A minibinder against a Clostridium estertheticum PD(D/E)XK endonuclease domain protein

The starting design is a three-helix minibinder of 63 residues, set against strands and loops of a PD(D/E)XK endonuclease domain-containing protein from Clostridium estertheticum. All structures and binding effects here are computed, and none is measured.

Target sequence: MIGEHYVLCELLRNEFQAYIANGSTQEGWDIIVILKSKVLKLQVKTAQWIDKGTTAINGKFSEDNYDFLVIVLINFCSEKYTTFIISKNELEMKNEKYSRGLINMKNNKVLYTNKTITLNNLKDNSTKKLFCNLFQNKWGKFK

Starting binder: GRYTEEMLDAVVGPSDYVAEMLRRDDEGDDELFDYYAALYAKYNRIAFVLQQAIRRQKAEAAQ

Co-folded model of the target and the binder:
Amino acid sequence: MIGEHYVLCELLRNEFQAYIANGSTQEGWDIIVILKSKVLKLQVKTAQWIDKGTTAINGKFSEDNYDFLVIVLINFCSEKYTTFIISKNELEMKNEKYSRGLINMKNNKVLYTNKTITLNNLKDNSTKKLFCNLFQNKWGKFK
Amino acid sequence: GRYTEEMLDAVVGPSDYVAEMLRRDDEGDDELFDYYAALYAKYNRIAFVLQQAIRRQKAEAAQ
């Protein structure tokens, strides 16, 4: 809930026309963005970053009907909110063999299991730097 | 101070609910996945509250 409202505020601040879905989570999207020629569907996942623990998000990332996954991390860095904007194409499907370390950047794509993306590889500075450069606050991806 | 790293360690340290979540996801055991996902969410929320309280304590002490 709070992550969805934060994303909406950022979309409006970046001059997008956007709306939160009213009770329609069965299709796997939370926000629509209305562009000149198309409508984009965003799935928002919010996680509280724990320095010592494991931070993860859960979903149906291959099955759900969305165009972009937007991850909101709370207190990941000095800012209260950090957003990552990842197209469905930039996510890898489970049918490939990958370690259970989950954020594993292959061809600039996020590797995940069937239902879970763990974010703990972002504690590694080189992984964090690459991931942030690709996905952090990339609101221009919608244009 | 009032909130300690030892308290946080106690909440996050003794079990790895994410590892169980991941195992049950691999096995296709949706019931056990949901069980461990709920435990993860509960303890992650508690851990986050403690973490933020500890951060506020440190910031106040540094003033």
């Amino acid at each position: 809930m709070i992550g969805e409202h934060y994303v909406l505020c950022e979309l409006l601040r970046n001059e997008f026309q956007a709306y939160i879905a009213n009770g329609s989570t069965q299709e796997g999207w939370d926000i629509i963005v209305i562009l000149k020629s198309k409508v984009l569907k965003l799935q928002v996942k919010t996680a509280q970053w724990i320095d010592k623990g494991t931070t993860a998000i859960n979903g149906k990332f291959s099955e759900d009907n969305y165009d972009f996954l937007v991850i909101v991390l709370i207190n990941f860095c000095s800012e209260k909110y950090t957003t990552f904007i990842i197209s469905k194409n930039e996510l890898e499907m489970k049918n490939e063999k990958y370690s259970r370390g989950l954020i594993n950047m292959k061809n600039n794509k996020v590797l995940y299991t069937n239902k879970t993306i763990t974010l703990n590889n972002l504690k590694d500075n080189s992984t964090k730097k690459l991931f942030c450069n690709l996905f952090q606050n990339k609101w221009g991806k919608f244009k | 101070g009032r909130y300690t790293e030892e308290m946080l360690d106690a909440v996050v340290g003794p079990s790895d609910y994410v590892a169980e979540m991941l195992r049950r996801d691999d096995e296709g055991d949706d019931e056990l996945f949901d069980y461990y996902a709920a435990l993860y969410a509960k303890y992650n929320r508690i851990a986050f509250v403690l973490q933020q309280a500890i951060r506020r304590q440190k910031a106040e002490a540094a003033q």

Helix 1 surrounds target Lys52 with Glu5, Leu8 and Asp9. Helix 2 lays Leu22 and Asp25 along the target stretch from Asn114 to Thr118. Helix 3 runs from Asp30, paired with target Lys115, through Tyr40 and Phe48 to Arg55, paired with target Asp51.

Trial 1. L22D+Q51L changes Leu22, which rests against target Thr116 and Thr118, and Gln51, which hydrogen-bonds to the backbone of target Trp49 and Asp51. In this variant, the predicted interaction is greatly weakened. No reliable placement emerges. Burying a carboxylate and removing backbone hydrogen bonds could each be costly.

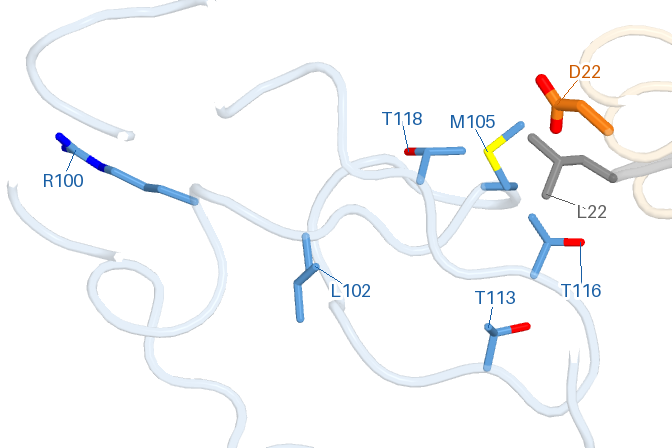
L22D near target Thr113, Thr116 and Thr118, with the old side chain gray, the new one orange and target residues blue. Only one of the repeated predictions is pictured each time, with dashes for its possible hydrogen bonds; the text counts only contacts that most of the models share.

Trial 2. A19L+R23Y replaces two helix 2 residues with no lasting hold on the target. The computed effect on binding is favorable, and both mutations are carried forward. Leu19 covers target Thr54 and Ala56, while Tyr23 lies against target Arg100 and Thr116 and hydrogen-bonds to the Arg100 backbone. The binder resettles, with Asp16 bonding to target Thr54 and Leu22 leaving its threonines. Added nonpolar coverage may explain the gain, though neither mutation is tested alone.

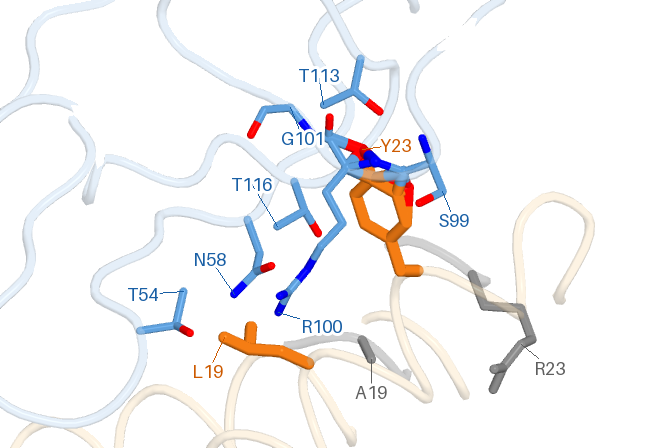
A19L+R23Y near target Thr54, Arg100 and Thr116, with the old binder laid onto the new pose.

Trial 3. A37S adds a hydroxyl to a residue that only grazes target Asn58. Modeling suggests that the binder gains affinity, and Ser37 is kept. The contact remains marginal, so it does not explain the improvement.

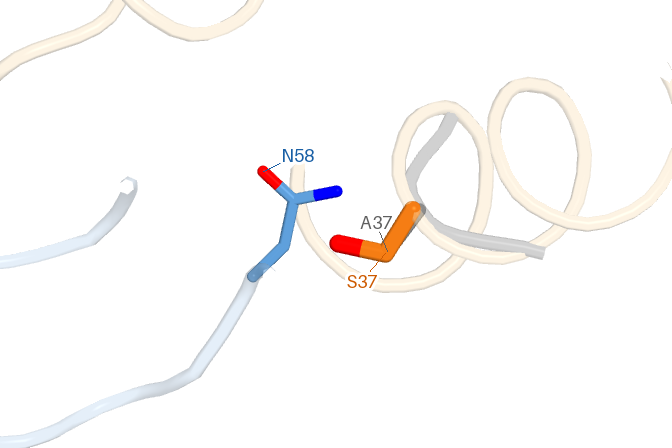
A37S beside target Asn58.

Trial 4. D25S+Y40K alters Asp25, whose backbone bonds to target Lys115, and Tyr40, which covers target Ala56 and bonds to the backbone there and at Thr54. The pair is flagged as probably much looser than the best design so far. Ser25 disengages, and Lys40 keeps only the bond to target Thr54. A flexible lysine may be a poor substitute for the ring, though either mutation could be responsible.

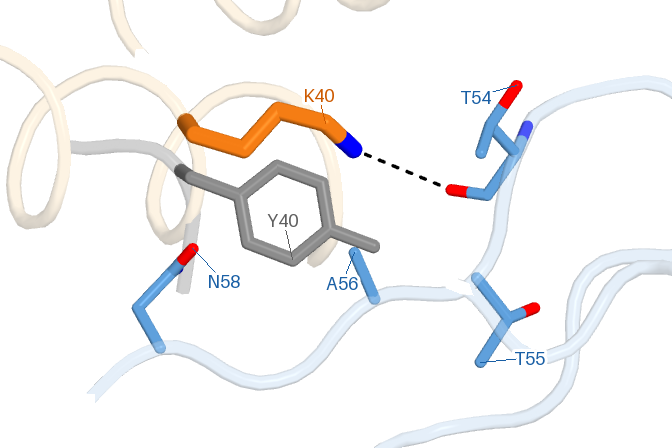
Y40K near target Thr54, Thr55 and Ala56.

Trial 5. L19A+A47V shrinks Leu19, which covers target Thr54 and Ala56, and enlarges Ala47, which touches target Ile50. Together they give a predicted affinity that is severely compromised. The binder finds no dependable position. Lost coverage or crowding by the branched valine could account for this.

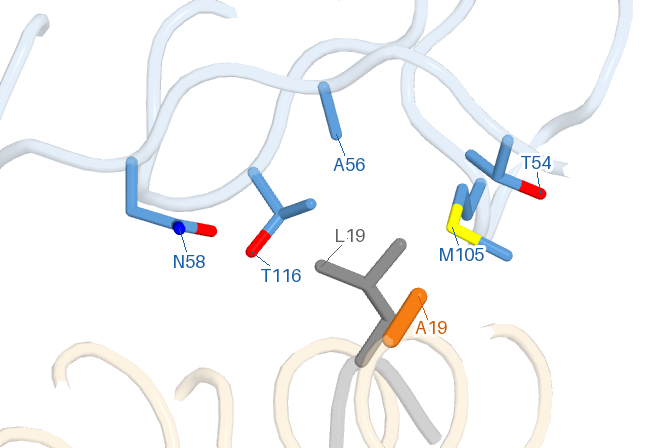
L19A near target Thr54 and Ala56.

Trial 6. N44M+F48W replaces Asn44, which bonds to the backbone of target Gln48, and Phe48, which sits against target Gln48, Ile74 and Asn75. If the binder takes on both, its modeled engagement will likely be badly impaired. Met44 reaches target Ile50 but gives up the hydrogen bond, and Trp48 trades target Asn75 for Ile50. The added nonpolar contact apparently fails to compensate.

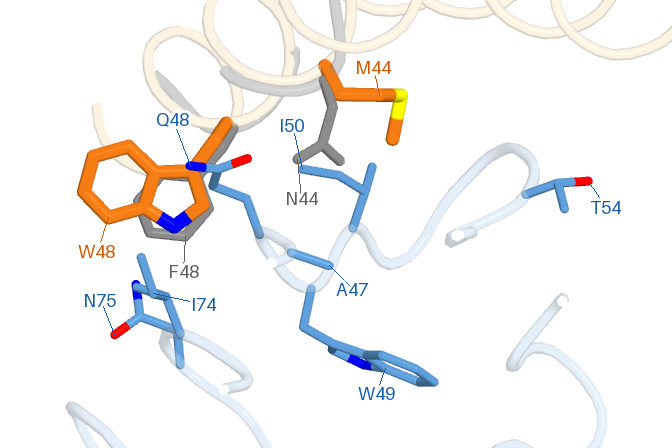
N44M+F48W among target Gln48, Ile50, Ile74 and Asn75.

Trial 7. L8R+D16S changes Leu8, which leans on target Lys52, and the loop residue Asp16, which bonds to the side chain and backbone of target Thr54. The predicted interaction is sharply weakened, and no trustworthy complex forms. Arginine may repel the target lysine, and serine may be too short to reach the threonine.

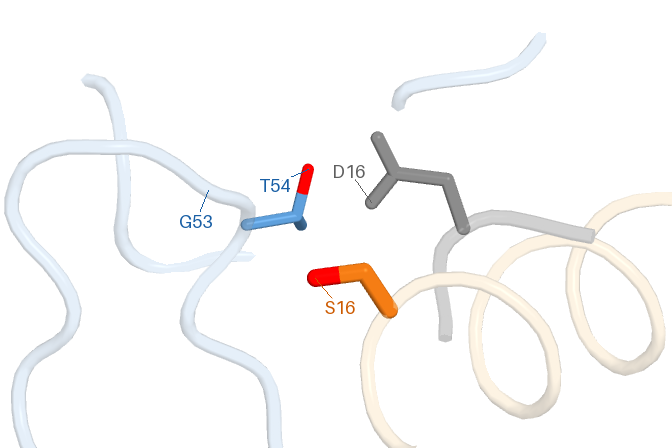
D16S near target Gly53 and Thr54.

Trial 8. V18G removes a side chain that now has no persistent target contact. The computed effect on binding is detrimental. Gly18 just brushes target Thr54, and the binder moves. Leu22 regains its threonines, but Leu19 leaves target Thr54 and Asp16 loses its backbone bond there. This looks like an unfavorable trade, and glycine may also loosen the helix.

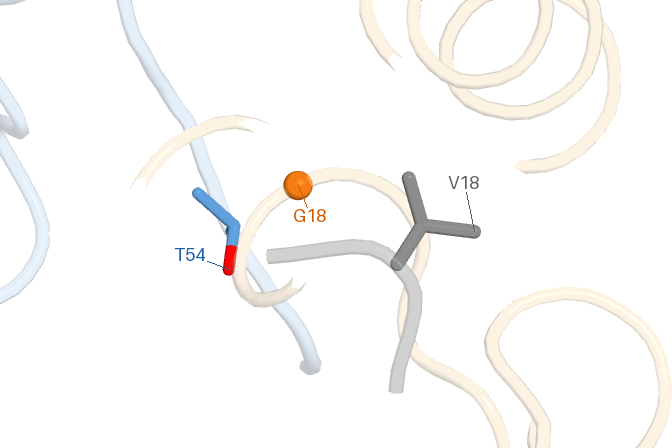
V18G beside target Thr54, with the old binder laid onto the new pose.

Trial 9. V18G+N44H combines the same glycine with a change at Asn44, the backbone partner of target Gln48. Modeling suggests that the binder gains affinity, and both mutations are carried forward. His44 bonds to the backbone of both target Gln48 and Thr54 and lies against Ile50 and Thr55. The binder moves, bringing Met21 onto target Asn58 and Leu22 onto Thr113 and Thr116. Since V18G alone fares worse, histidine appears to make the difference, probably by offering hydrogen bonds and a flat packing surface together.

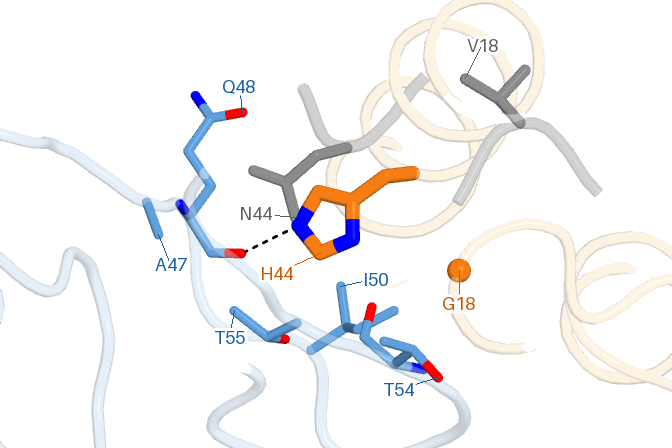
V18G+N44H near target Gln48, Ile50, Thr54 and Thr55.

Trial 10. E5G+M21A strips Glu5, salt-bridged to target Lys52, and Met21, which touches target Asn58. The pair is flagged as probably far looser than the best design so far. Gly5 hardly reaches the lysine, Ala21 makes no lasting contact, and in the altered placement Asp25 loses its bonds to target Thr116. Either truncation could drive the loss.

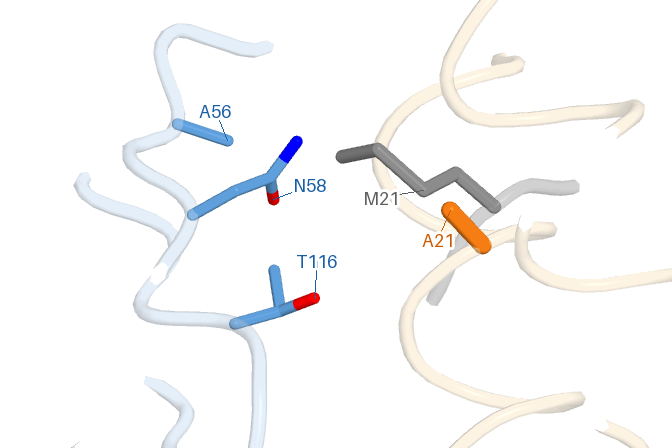
M21A near target Ala56, Asn58 and Thr116.

Trial 11. L19G+D26L changes Leu19, now only skimming target Thr54 and Asn120, and Asp26, which skims target Thr113. The pair gives a predicted affinity that is heavily compromised, with no credible placement. Such faint contacts explain little, but adjacent glycines at 18 and 19 may destabilize helix 2.

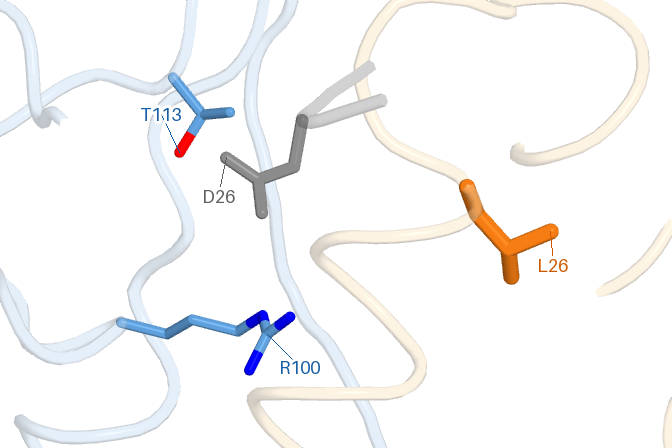
D26L near target Arg100 and Thr113, with the variant laid onto the earlier design's pose.

Trial 12. Y23A+Y40D replaces Tyr23, by now out of regular contact, and Tyr40, which covers target Thr54 and Ala56 and bonds to the Ala56 backbone. With both, modeled engagement will likely be impaired. Neither new residue holds the target, although Ser37 picks up a bond to target Asn58. Losing the Tyr40 contacts is the more evident explanation.

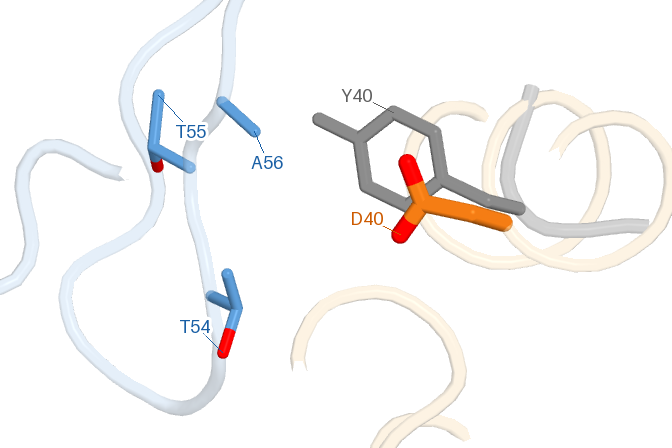
Y40D near target Thr54, Thr55 and Ala56.

Trial 13. F33M+R55V alters Phe33, which lies along target Lys115, and Arg55, salt-bridged to target Asp51. The predicted interaction is much weakened. Met33 still touches the lysine, but Val55 disengages, and the binder slides so that Met21 and Leu22 lose contacts. The missing charge pair is a plausible cause, though it is not isolated.

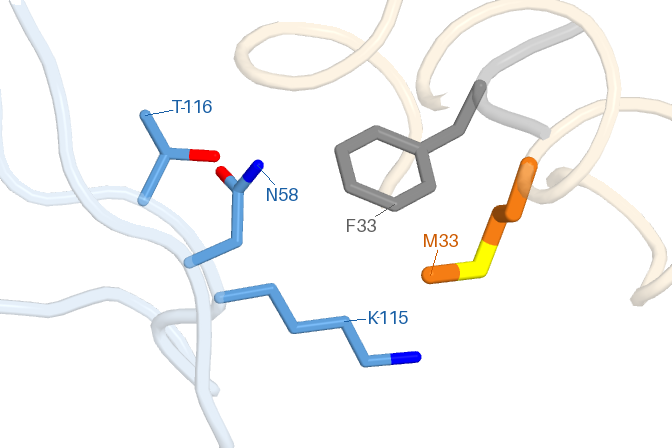
F33M near target Asn58, Lys115 and Thr116.

Trial 14. D16S, this time alone, changes the loop residue bonded to target Thr54. The computed effect on binding is strongly detrimental. Ser16 makes no stable contact, and Val12 leaves target Lys52. The longer carboxylate seems necessary to reach the threonine, which may also explain part of trial 7.

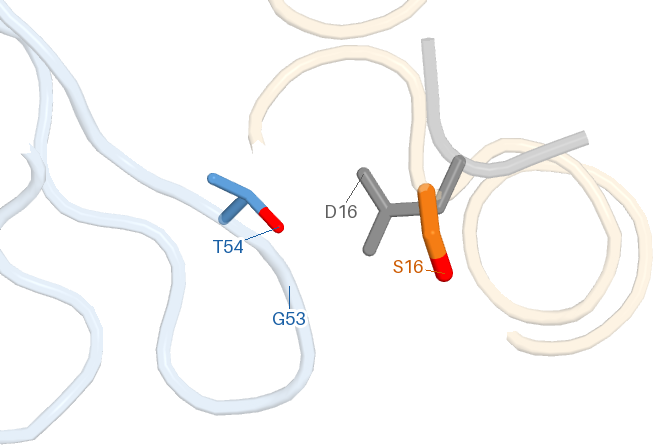
D16S beside target Gly53 and Thr54.

Trial 15. D9Q+Y40F neutralizes Asp9, salt-bridged to target Lys52, and removes the hydroxyl from Tyr40, which bonds to the backbone of target Ala56. Modeling suggests that the binder loses much of its affinity, and its position becomes uncertain. Both mutations roughly preserve shape, which points to the lost charge, the lost hydroxyl or both.

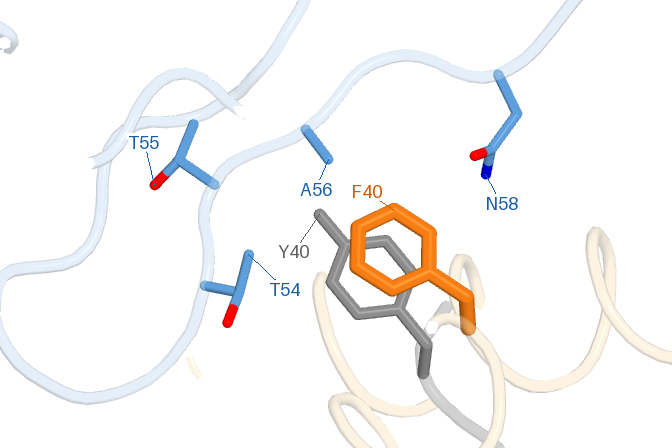
Y40F near target Thr54, Ala56 and Asn58.

Trial 16. F48W+R55Y changes Phe48, now against target Gln48, Ile50 and Asn75, and Arg55, the partner of target Asp51. The pair is flagged as probably much looser than the best design so far. Trp48 again misses target Asn75, Tyr55 offers a neutral hydrogen bond in place of the salt bridge, and the binder slides as in trial 13. An oversized ring and a weaker link to the aspartate could both contribute.

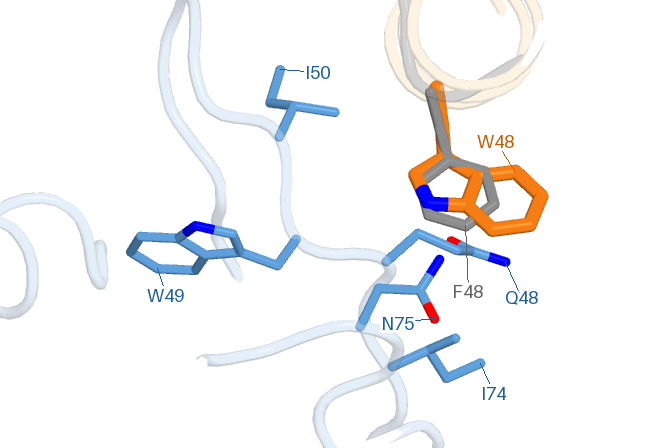
F48W among target Gln48, Ile50 and Asn75.

Trial 17. D16T+D25T replaces Asp16, bonded to target Thr54, and Asp25, which now nestles against target Thr113 to Lys115 and bonds to Lys115 and Thr116. The resulting predicted affinity is severely compromised. Thr16 only grazes target Gly53, and Thr25 lets go. Threonine apparently cannot reproduce the carboxylate's hydrogen bonds at either site.

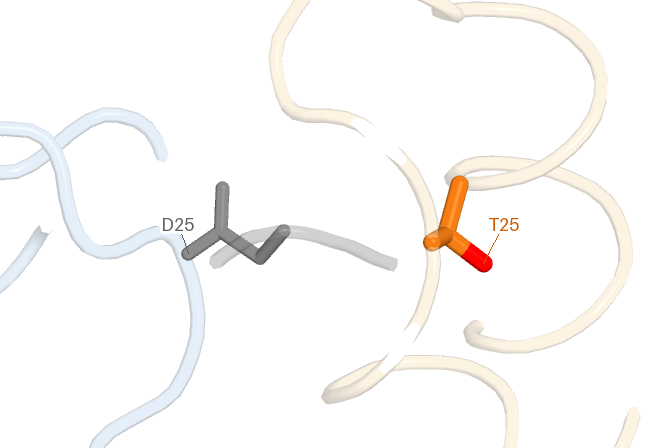
D25T, with the old binder laid onto the new pose and no target residue close enough to draw.

Trial 18. D25V+F33H changes Asp25 and Phe33, which both touch target Lys115. If the binder takes on both, its modeled engagement will likely be greatly impaired. No convincing complex results. Valine has no side-chain hydrogen bonds to offer, and the more polar histidine may suit the lysine's hydrocarbon stem less well.

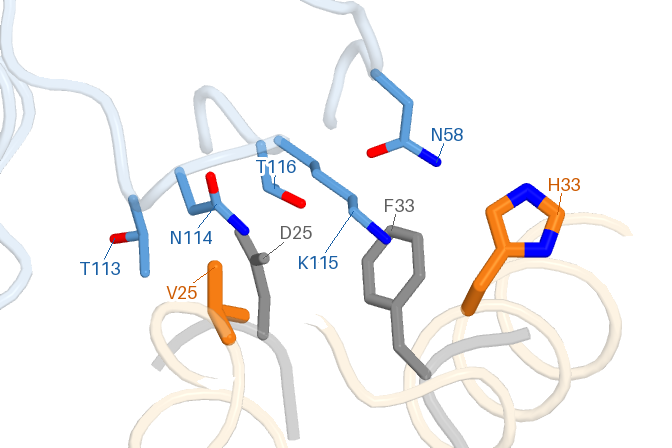
D25V+F33H near target Asn114, Lys115 and Thr116, with the variant laid onto the earlier design's pose.

Trial 19. A47N+F48I alters Ala47 and Phe48, which share target Ile50. The predicted interaction is greatly weakened, and the binder cannot be placed with confidence. Asparagine may crowd a nonpolar spot, while isoleucine lacks the ring's broad face.

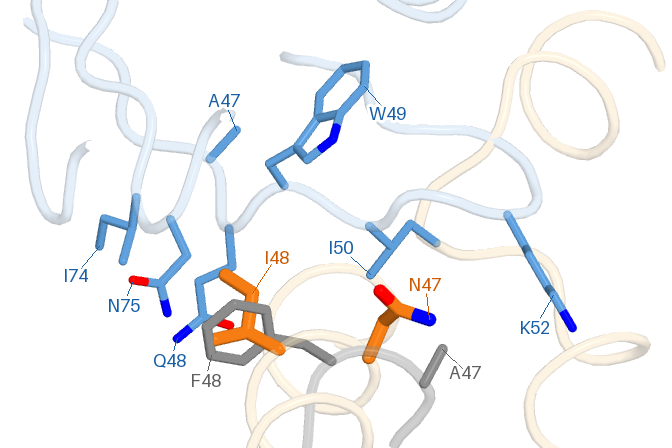
A47N+F48I near target Gln48, Ile50 and Asn75, with the variant laid onto the earlier design's pose.

The best design overall comes from trial 9 and carries V18G+A19L+R23Y+A37S+N44H. It is predicted to bind far better than the start, with a confidently modeled interface.

Final binder: GRYTEEMLDAVVGPSDYGLEMLYRDDEGDDELFDYYSALYAKYHRIAFVLQQAIRRQKAEAAQ

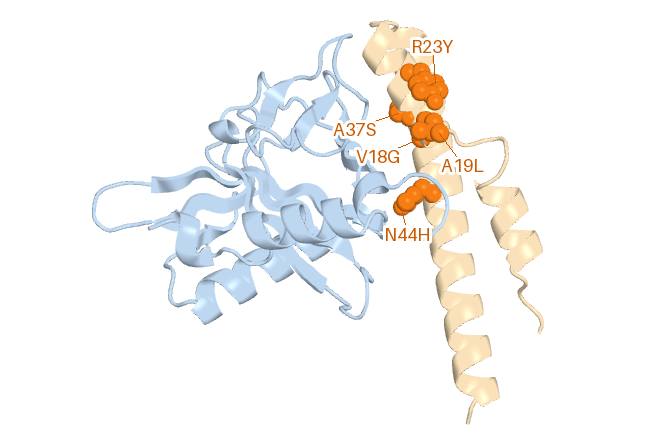
The final complex, with the target pale blue, the binder pale orange and side chains that differ from the start as orange spheres.

The predictions favor a binder that pairs hydrogen bonding with close packing along target residues 48 to 56. His44 and Tyr40 do both, Gln51 binds exposed backbone, and Asp16 reaches target Thr54. A small Ala47 and an aromatic Phe48 suit target Ile50. On the other side, Met21 covers target Asn58, while Leu22, Asp25 and Phe33 hold the stretch from target Thr113 to Thr118. Complementary charges complete the interface: Glu5 and Asp9 for target Lys52, Asp30 for target Lys115, and Arg55 for target Asp51. Ser37 is favored without a clear structural reason, and Gly18 only in company with His44.

The clearest change to avoid is shortening Asp16 to serine. The predictions also disfavor replacing Asp25 or Tyr40, shrinking Leu19, enlarging Ala47, exchanging Phe48 for tryptophan or isoleucine, and breaking the salt bridges, though each of these cautions rests on paired mutations.